# Side-chain edits on a minibinder for ribosomal protein bL17

The starting design was a 71-residue helical minibinder that sat with its first two helices against bL17, a protein of the bacterial large ribosomal subunit. All structures and binding effects here were computed, not measured.

Starting design: DRRRRRERFEANMRFLRRLYEEAAASGGSPEEAREIYSIFLHFYNSDPELRRALAAEAEEFLERLREMAEQ

Target: MIKNTGHRKLGKTGSHRRAMLNNMATSIILHEQVETTVAKAKEVRRVVDNLVTLAKNGQNLQVKDTLKDKVAYKKLFEVLASRYEKRPGGFTRIYRAGKRPGDNAEVAIIKLVD

The predicted pose of the binder on its target:
């Protein structure tokens, strides 16, 4: 028997991934840490580091393209940009939290740096 | 470093108080108050030592947030 190897999904996988990463970046800004997979932590690190850089440079419109949450937007500019004023880059750190039996992905905690 | 942890806790509390004041000046926003409350609880519950040290200040703010959220 020949199985159908084509499978059409309704809706956009890339759009869902972008939304997931933007929501995760929002959570990192609001709560200053998130538990996720190592792969996702590496992706969202770029998003968060870029957002902090944009905020330090006063790039409001570019931040709004990514960060829709009103509270996170305000915190980024009012708290985090000031906190990292003298740091040129690398505003997050990834801590590996191991892998448990039955888990297909390595767990990580991504935090804003001290 | 206990000093840095306290400074960050206090900075987050000041930020959340300012957001509350903006919402109050604009006639209140129950939805925004619930979001501020959730974020505040995250930090308030994240460090038991700081929680005890700042309990009176935190409890006063929690009451203000509840009042706005119930509008």
């Amino acid at each position: 028997m020949i199985k159908n190897t084509g499978h059409r999904k309704l809706g956009k996988t890339g759009s869902h991934r972008r939304a997931m990463l933007n929501n995760m970046a929002t959570s990192i800004i609001l709560h200053e840490q998130v538990e996720t997979t190592v792969a996702k932590a590496k992706e969202v690190r770029r998003v968060v580091d870029n957002l902090v850089t944009l905020a330090k440079n006063g790039q409001n419109l570019q931040v709004k393209d990514t960060l829709k949450d009103k509270v996170a937007y305000k915190k980024l500019f009012e708290v985090l940009a000031s906190r990292y004023e003298k740091r040129p880059g690398g505003f997050t750190r990834i801590y590996r939290a191991g892998k448990r039996p039955g888990d297909n992905a390595e767990v990580a905690i991504i935090k804003l740096v001290d | 470093d206990r000093r840095r942890r306290r400074e960050r806790f206090e900075a987050n509390m000041r930020f959340l108080r300012r957001l509350y004041e903006e919402a109050a000046a604009s006639g209140g926003s129950p939805e925004e108050a619930r979001e501020i409350y959730s974020i505040f609880l995250h930090f308030y519950n994240s460090d038991p030592e700081l929680r005890r040290a700042l309990a009176a200040e935190a409890e006063e703010f929690l009451e203000r947030l509840r009042e706005m959220a119930e509008q």

On binder helix 1, F15 lay against target V71, K74, K75, E78 and V79, while N12 hydrogen-bonded to target E32 and K75. On helix 2, I39, H42 and F43 covered the target's L30 to E32 stretch. Each step edited the baseline, meaning the best design so far, and was compared with it.

## Around target D69 and R83

Step 1, D1S+E35K, was predicted to bind better and became the baseline. On helix 2, E35 had held a negative charge close to target D69. Lysine turned that pairing into a salt bridge and still packed on target V71. The charge reversal was the likely source of the gain, since position 1, in a loop, made no steady target contact either way.

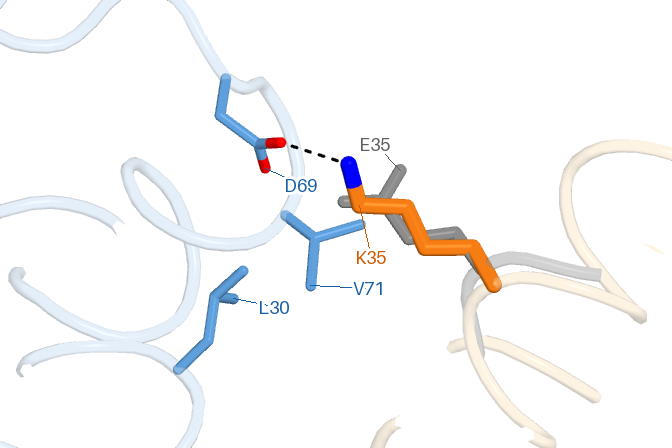
E35K near target L30, D69 and V71, with the old side chain gray, the new one orange and the target's residues blue. Dashes in these pictures mark polar contacts in a single prediction; a bond that most other predictions lack is treated as absent in the text.

In step 2, R8M+F15A scored far below the baseline, and no reliable bound arrangement emerged. In the baseline, R8 on helix 1 formed salt bridges with target E32 and D114, which methionine cannot do. Alanine removed the ring that had spanned the target patch from V71 to V79. Either loss could have contributed.

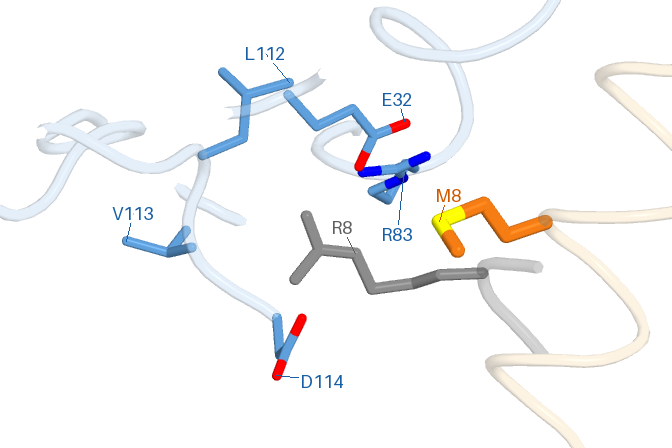
R8M beside target E32, R83, L112 and D114.

Step 3 brought N12D+F40L, which was expected to be a much weaker binder. Aspartate gained a salt bridge with target R83, but gave up asparagine's hydrogen bonds and put a negative charge next to target E32. Binder F15 also lost contact with target V71. Position 40 had no steady target contact, so I suspect N12D, though F40L could have disturbed the binder's own packing.

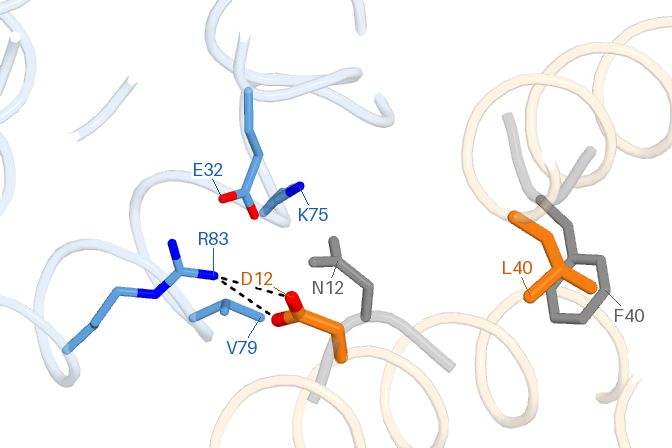
N12D and F40L, shown with target E32, K75, V79 and R83.

With R8N+H42F, step 4 scored above the baseline and replaced it. Despite its salt bridges, R8 had sat close to the like charge of target R83, whereas neutral asparagine hydrogen-bonded to that arginine and packed on it. On helix 2, phenylalanine gave up histidine's hydrogen bond to the backbone of target H31, but packed on both H31 and Q33. Less repulsion and broader packing were both plausible contributors.

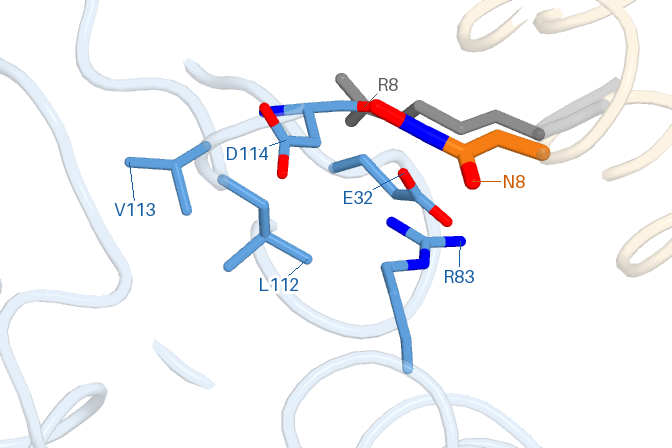
R8N among target E32, R83, L112 and D114.

## The aromatic contacts and their neighbors

The F15Y+R18W variant of step 5 was predicted to bind far worse, and the model could not place it with confidence. Tyrosine added a polar hydroxyl to the ring at position 15, while tryptophan replaced the arginine that had paired with target E78. The patch may have been unable to accommodate the larger rings, but there were no dependable contacts to check.

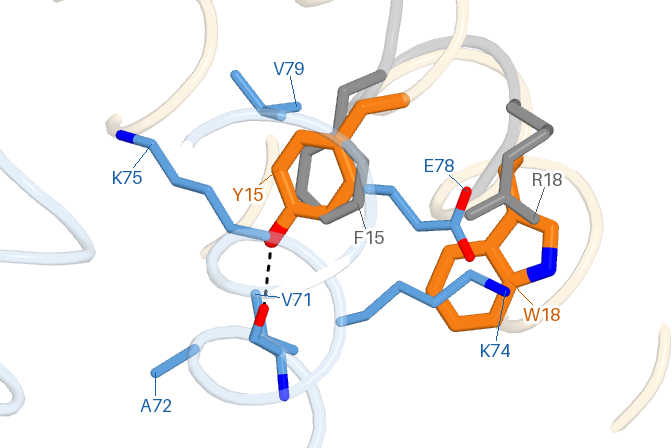
F15Y and R18W facing target V71, K74, K75, E78 and V79.

Step 6 tried I39T+F42I and landed far below the baseline. I39 had packed on target L30, but the smaller, more polar threonine only grazed L30 and H31. Isoleucine at 42 kept target H31 without reaching Q33. Helix 2 thus lost nonpolar coverage at both positions, which probably explained the drop.

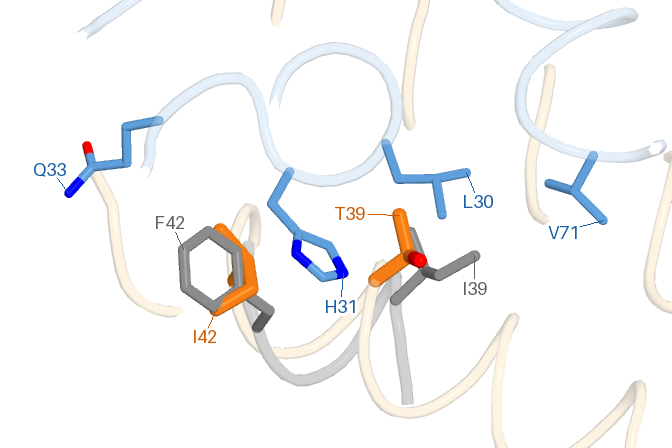
I39T and F42I opposite target L30, H31, Q33 and V71.

For step 7, I36L+F43L was expected to be a stronger binder, and both edits were carried forward. I36 had made no steady target contact, but leucine, which branches farther from the backbone, reached target V71. L43 packed on target H31 and E32 as phenylalanine had, so a ring appeared unnecessary there. Elsewhere, binder R5 picked up target D114, and binder E22 lost its salt bridge with target K74. The new V71 contact was an appealing explanation, although neither edit was tested alone.

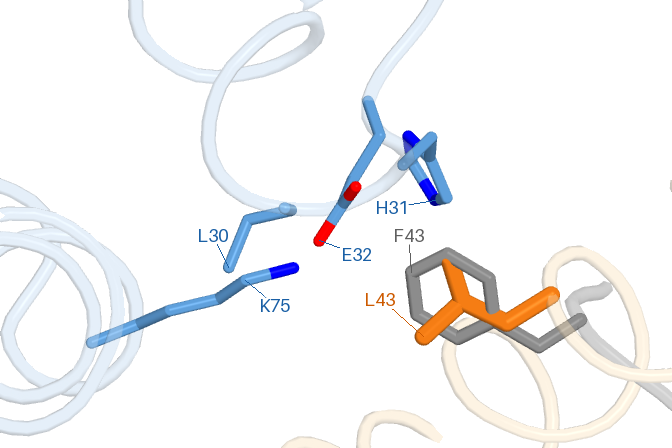
F43L next to target L30, H31, E32 and K75.

F42L+L43M, in step 8, was predicted to bind worse. Leucine at 42 held target H31 but lost Q33, and the flexible methionine at 43 made no steady contact where leucine had packed on target H31 and E32. Both replacements were hydrophobic, suggesting that shape and reach mattered as well.

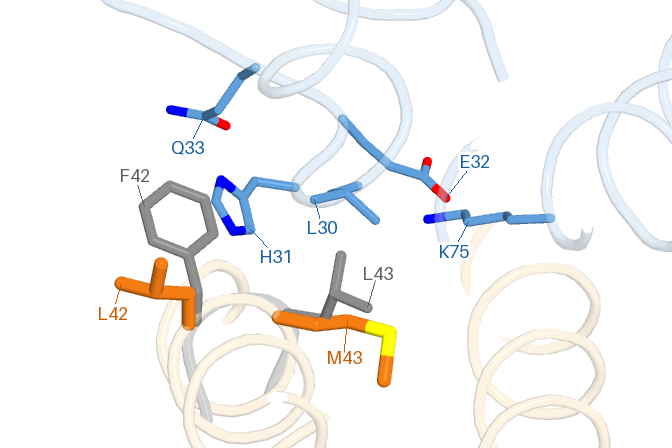
F42L and L43M alongside target L30, H31, E32 and Q33.

In step 9, F15R+F42A scored far below the baseline and yielded no trustworthy pose. The edits removed a packing ring from each interface helix. Arginine would have brought a positive charge toward target K74 and K75, and alanine was presumably too short to cover target H31 and Q33.

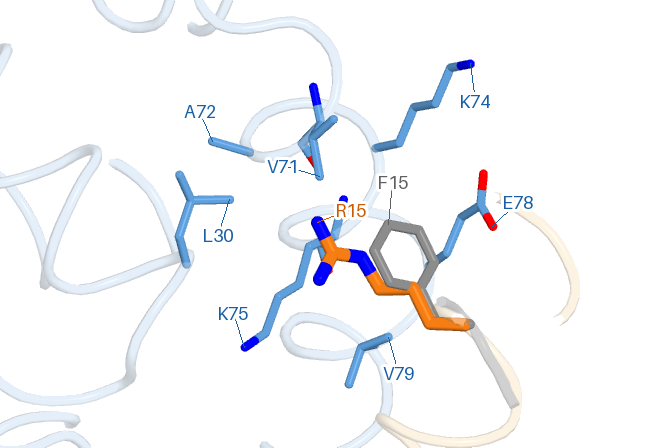
F15R laid onto the earlier design's pose, near target V71, K74, K75 and E78.

## Around target E32 and K75

Step 10 combined N12K+F42S, giving what was expected to be a much weaker binder. Lysine formed a salt bridge with target E32, but lost the hydrogen bond to target K75 and sat near the positive target R83. Binder N8 also traded its hydrogen bond to R83 for one to target D114. Serine at 42 hydrogen-bonded to target H31 but lost Q33. With both charges now tried at 12, this mixed-charge pocket seemed better suited to a neutral amide, though F42S could have shared the blame.

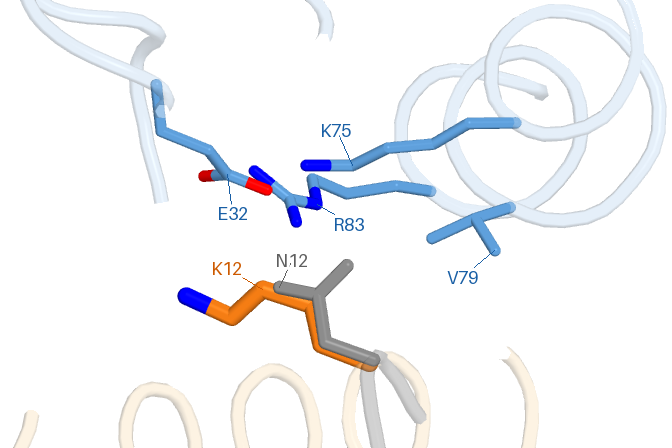
N12K with target E32, K75, V79 and R83.

Step 11, K35M+L43R, was predicted to bind far worse. Methionine kept the packing on target V71 but lost the salt bridge with target D69. Arginine at 43 gained a salt bridge with target E32 in place of leucine's packing on H31 and E32. The new ion pair apparently could not repay those losses, perhaps because charged groups must shed water to enter an interface.

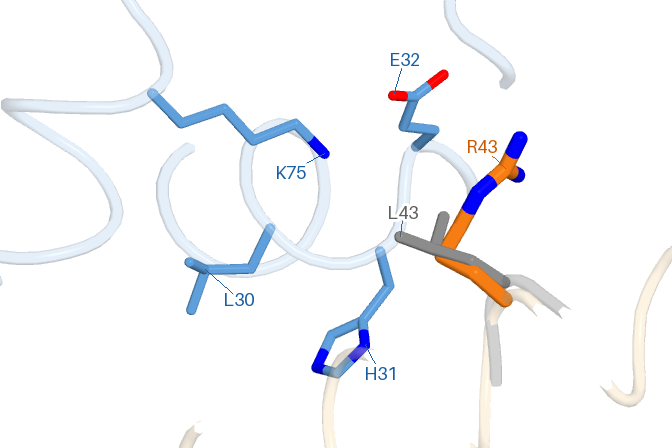
L43R by target L30, H31, E32 and K75.

After the N12L+R18S edits of step 12, the design scored far below the baseline. Leucine packed on target K75, but its side chain could not replace asparagine's hydrogen bonds to K75 and E32. Binder N8 again lost its hydrogen bond to target R83. Short serine at 18 also dropped the salt bridge with target E78, so the cost could not be assigned to one edit.

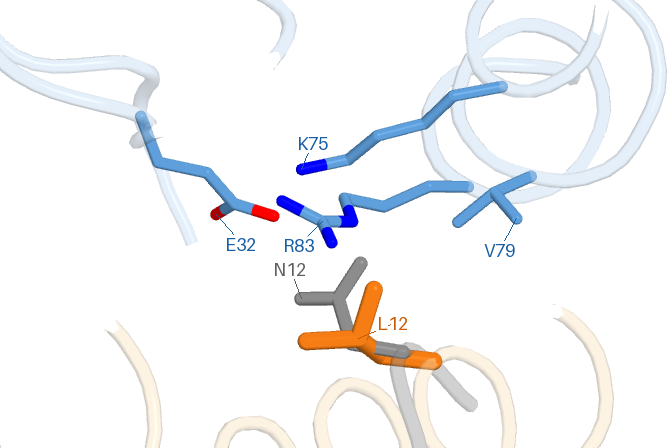
N12L amid target E32, K75, V79 and R83.

## Both sides of target V71

Step 13 introduced K35Y+A56R, which scored about level with the baseline and was not kept. Tyrosine replaced the salt bridge to target D69 with a hydrogen bond, and packed on both D69 and V71. Position 56, on helix 3, made no steady target contact before or after. A positive charge at 35 therefore looked optional, provided the side chain could still donate a hydrogen bond to D69.

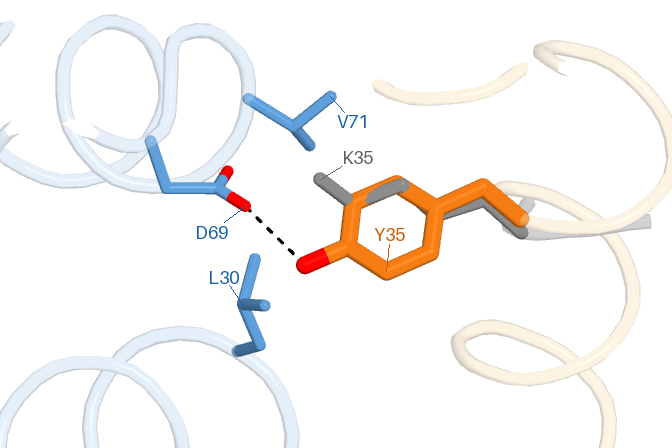
K35Y near target L30, D69 and V71.

L36H+I39E made step 14's design a much weaker binder by prediction. Histidine still packed on target V71, while glutamate left target L30 to hydrogen-bond with and pack on H31. Binder N12 lost its hydrogen bond to target K75, and binder K35 came off V71. As in step 6, a polar residue at 39 left L30 poorly covered, a likely cost, though the histidine may have added to it.

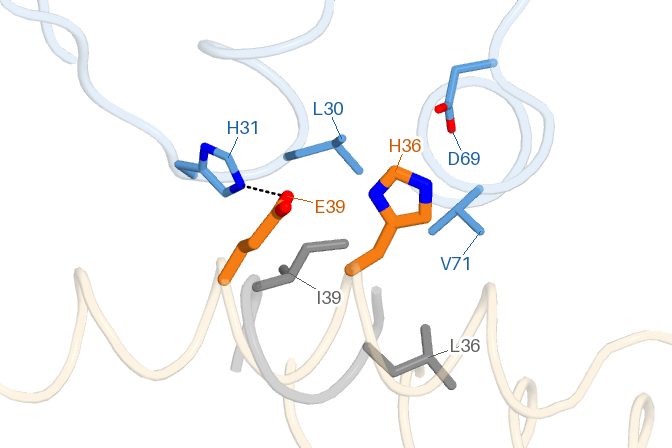
I39E and L36H facing target L30, H31, D69 and V71.

In step 15, F15Y+K35E was predicted to bind far worse. Tyrosine hydrogen-bonded to the backbone of target V71 and K75 and kept most of the ring's packing, though it lost target E78. Glutamate at 35 restored the like-charge pairing with target D69, undoing the likely gain of step 1. That reversal made tyrosine's own effect hard to judge, but its hydrogen bonds did not rescue the design.

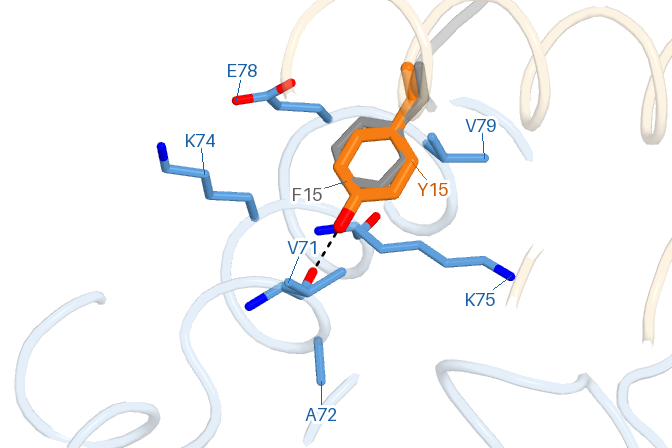
F15Y against target V71, K74, K75, E78 and V79.

Step 16, F15R+L19Q, fell far below the baseline, with no dependable placement on the target. F15 and L19, a turn apart on helix 1, had both packed on target V71. Making one charged and the other polar probably dismantled that hydrophobic contact.

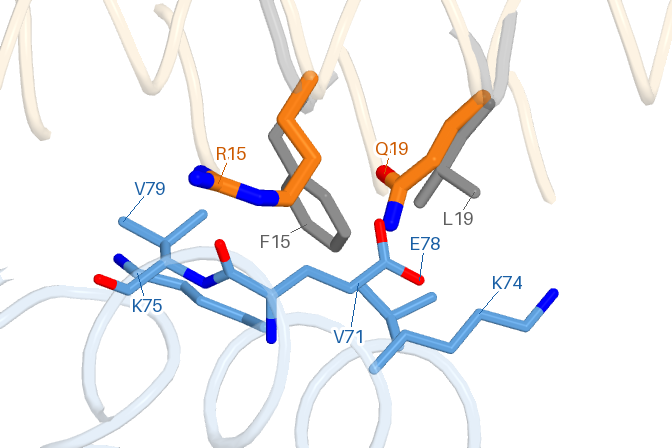
F15R and L19Q laid onto the earlier design's pose, by target V71, K74, K75 and E78.

The N12S+F15G design of step 17 was expected to be a far weaker binder, and its position on the target was likewise uncertain. Serine has less reach than the asparagine that had linked target E32 and K75. Glycine removed the side chain at 15 entirely and also tends to destabilize helices.

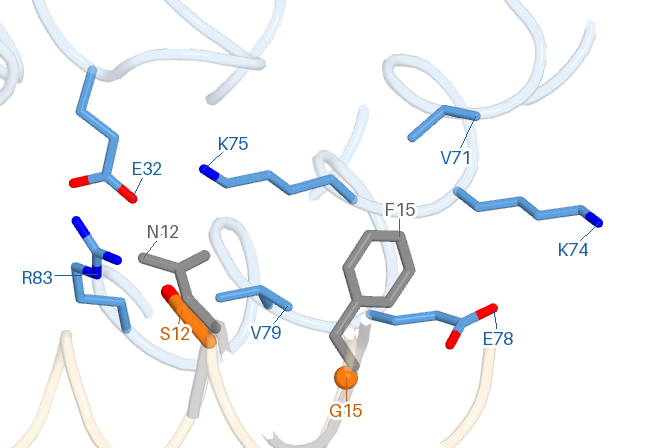
F15G and N12S laid onto the earlier design's pose, with target E32, V71, K75 and V79.

## The rim at target D114, D69 and E78

Step 18 paired R5F+K35T and was predicted to bind much worse. On helix 1, phenylalanine scarcely met target D114, where arginine had packed. Threonine packed on target L30 and V71 but lost D69, presumably for lack of length. Farther along helix 2, F42 lost target Q33 and L43 lost target H31, so the cost may have spread beyond the edited sites.

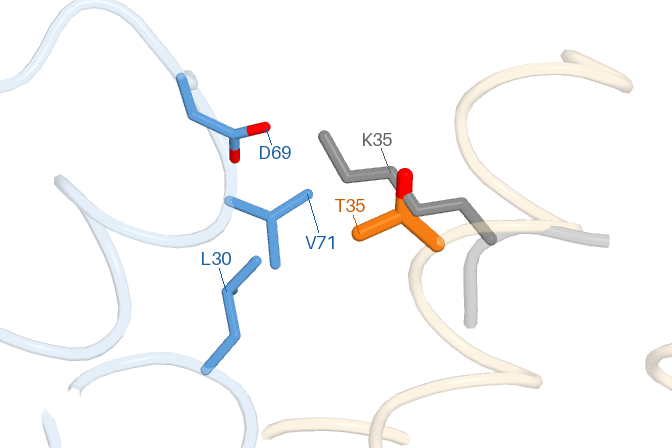
K35T beside target L30, D69 and V71.

With R5A+R18E, step 19 scored about the same as the baseline, which stayed in place. Alanine kept little contact with target D114, and glutamate at 18 turned a salt bridge with target E78 into a like-charge pairing. Binder E22 regained its salt bridge with target K74, but it had done so in steps 10 to 12 as well, so the contacts did not fully explain this tolerance. Both arginines appeared dispensable, which pointed toward N12L in step 12 and, less firmly, K35T in step 18.

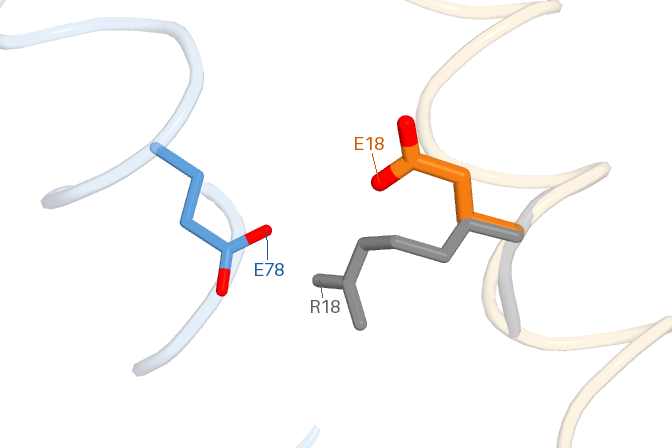
R18E next to target E78.

## What bL17 asked of a binder

The best design was the one from step 7, carrying D1S+R8N+E35K+I36L+H42F+F43L. It was predicted to bind far better than the start, with a confidently modelled interface.

Final design: SRRRRRENFEANMRFLRRLYEEAAASGGSPEEARKLYSIFLFLYNSDPELRRALAAEAEEFLERLREMAEQ

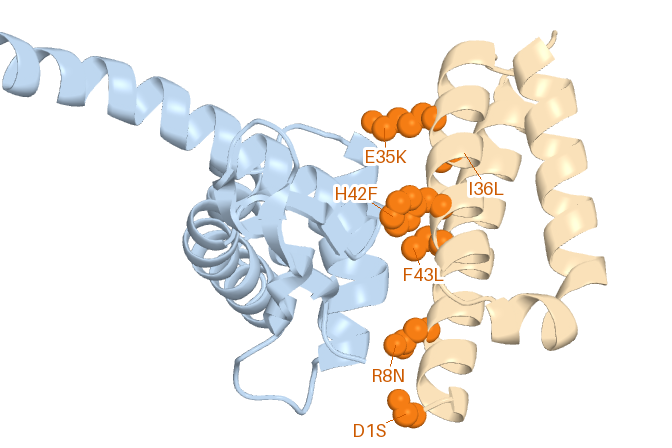
The final complex, with the target pale blue, the binder pale orange and the side chains that differ from the start as orange spheres.

Because edits came in pairs, the preferences at single positions remained inferences. The predictions favored a hydrophobic center, with binder F15 across the target's V71 to V79 patch and L19 and L36 on V71. Every variant that replaced F15 scored far lower, even with tyrosine. On helix 2, they favored isoleucine at 39 for target L30, phenylalanine at 42 to span target H31 and Q33, and leucine at 43 against target H31 and E32.

Where the target mixed its charges, around E32, K75 and R83, the predictions favored neutral asparagines at binder positions 8 and 12. Position 35 did best with a long hydrogen-bond donor for target D69, either lysine or tyrosine, while positions 5 and 18 looked more forgiving. The things to avoid were an acid facing D69, a charged or nonpolar residue at 12, and small or polar replacements at the packing positions, even when they offered a new hydrogen bond or salt bridge.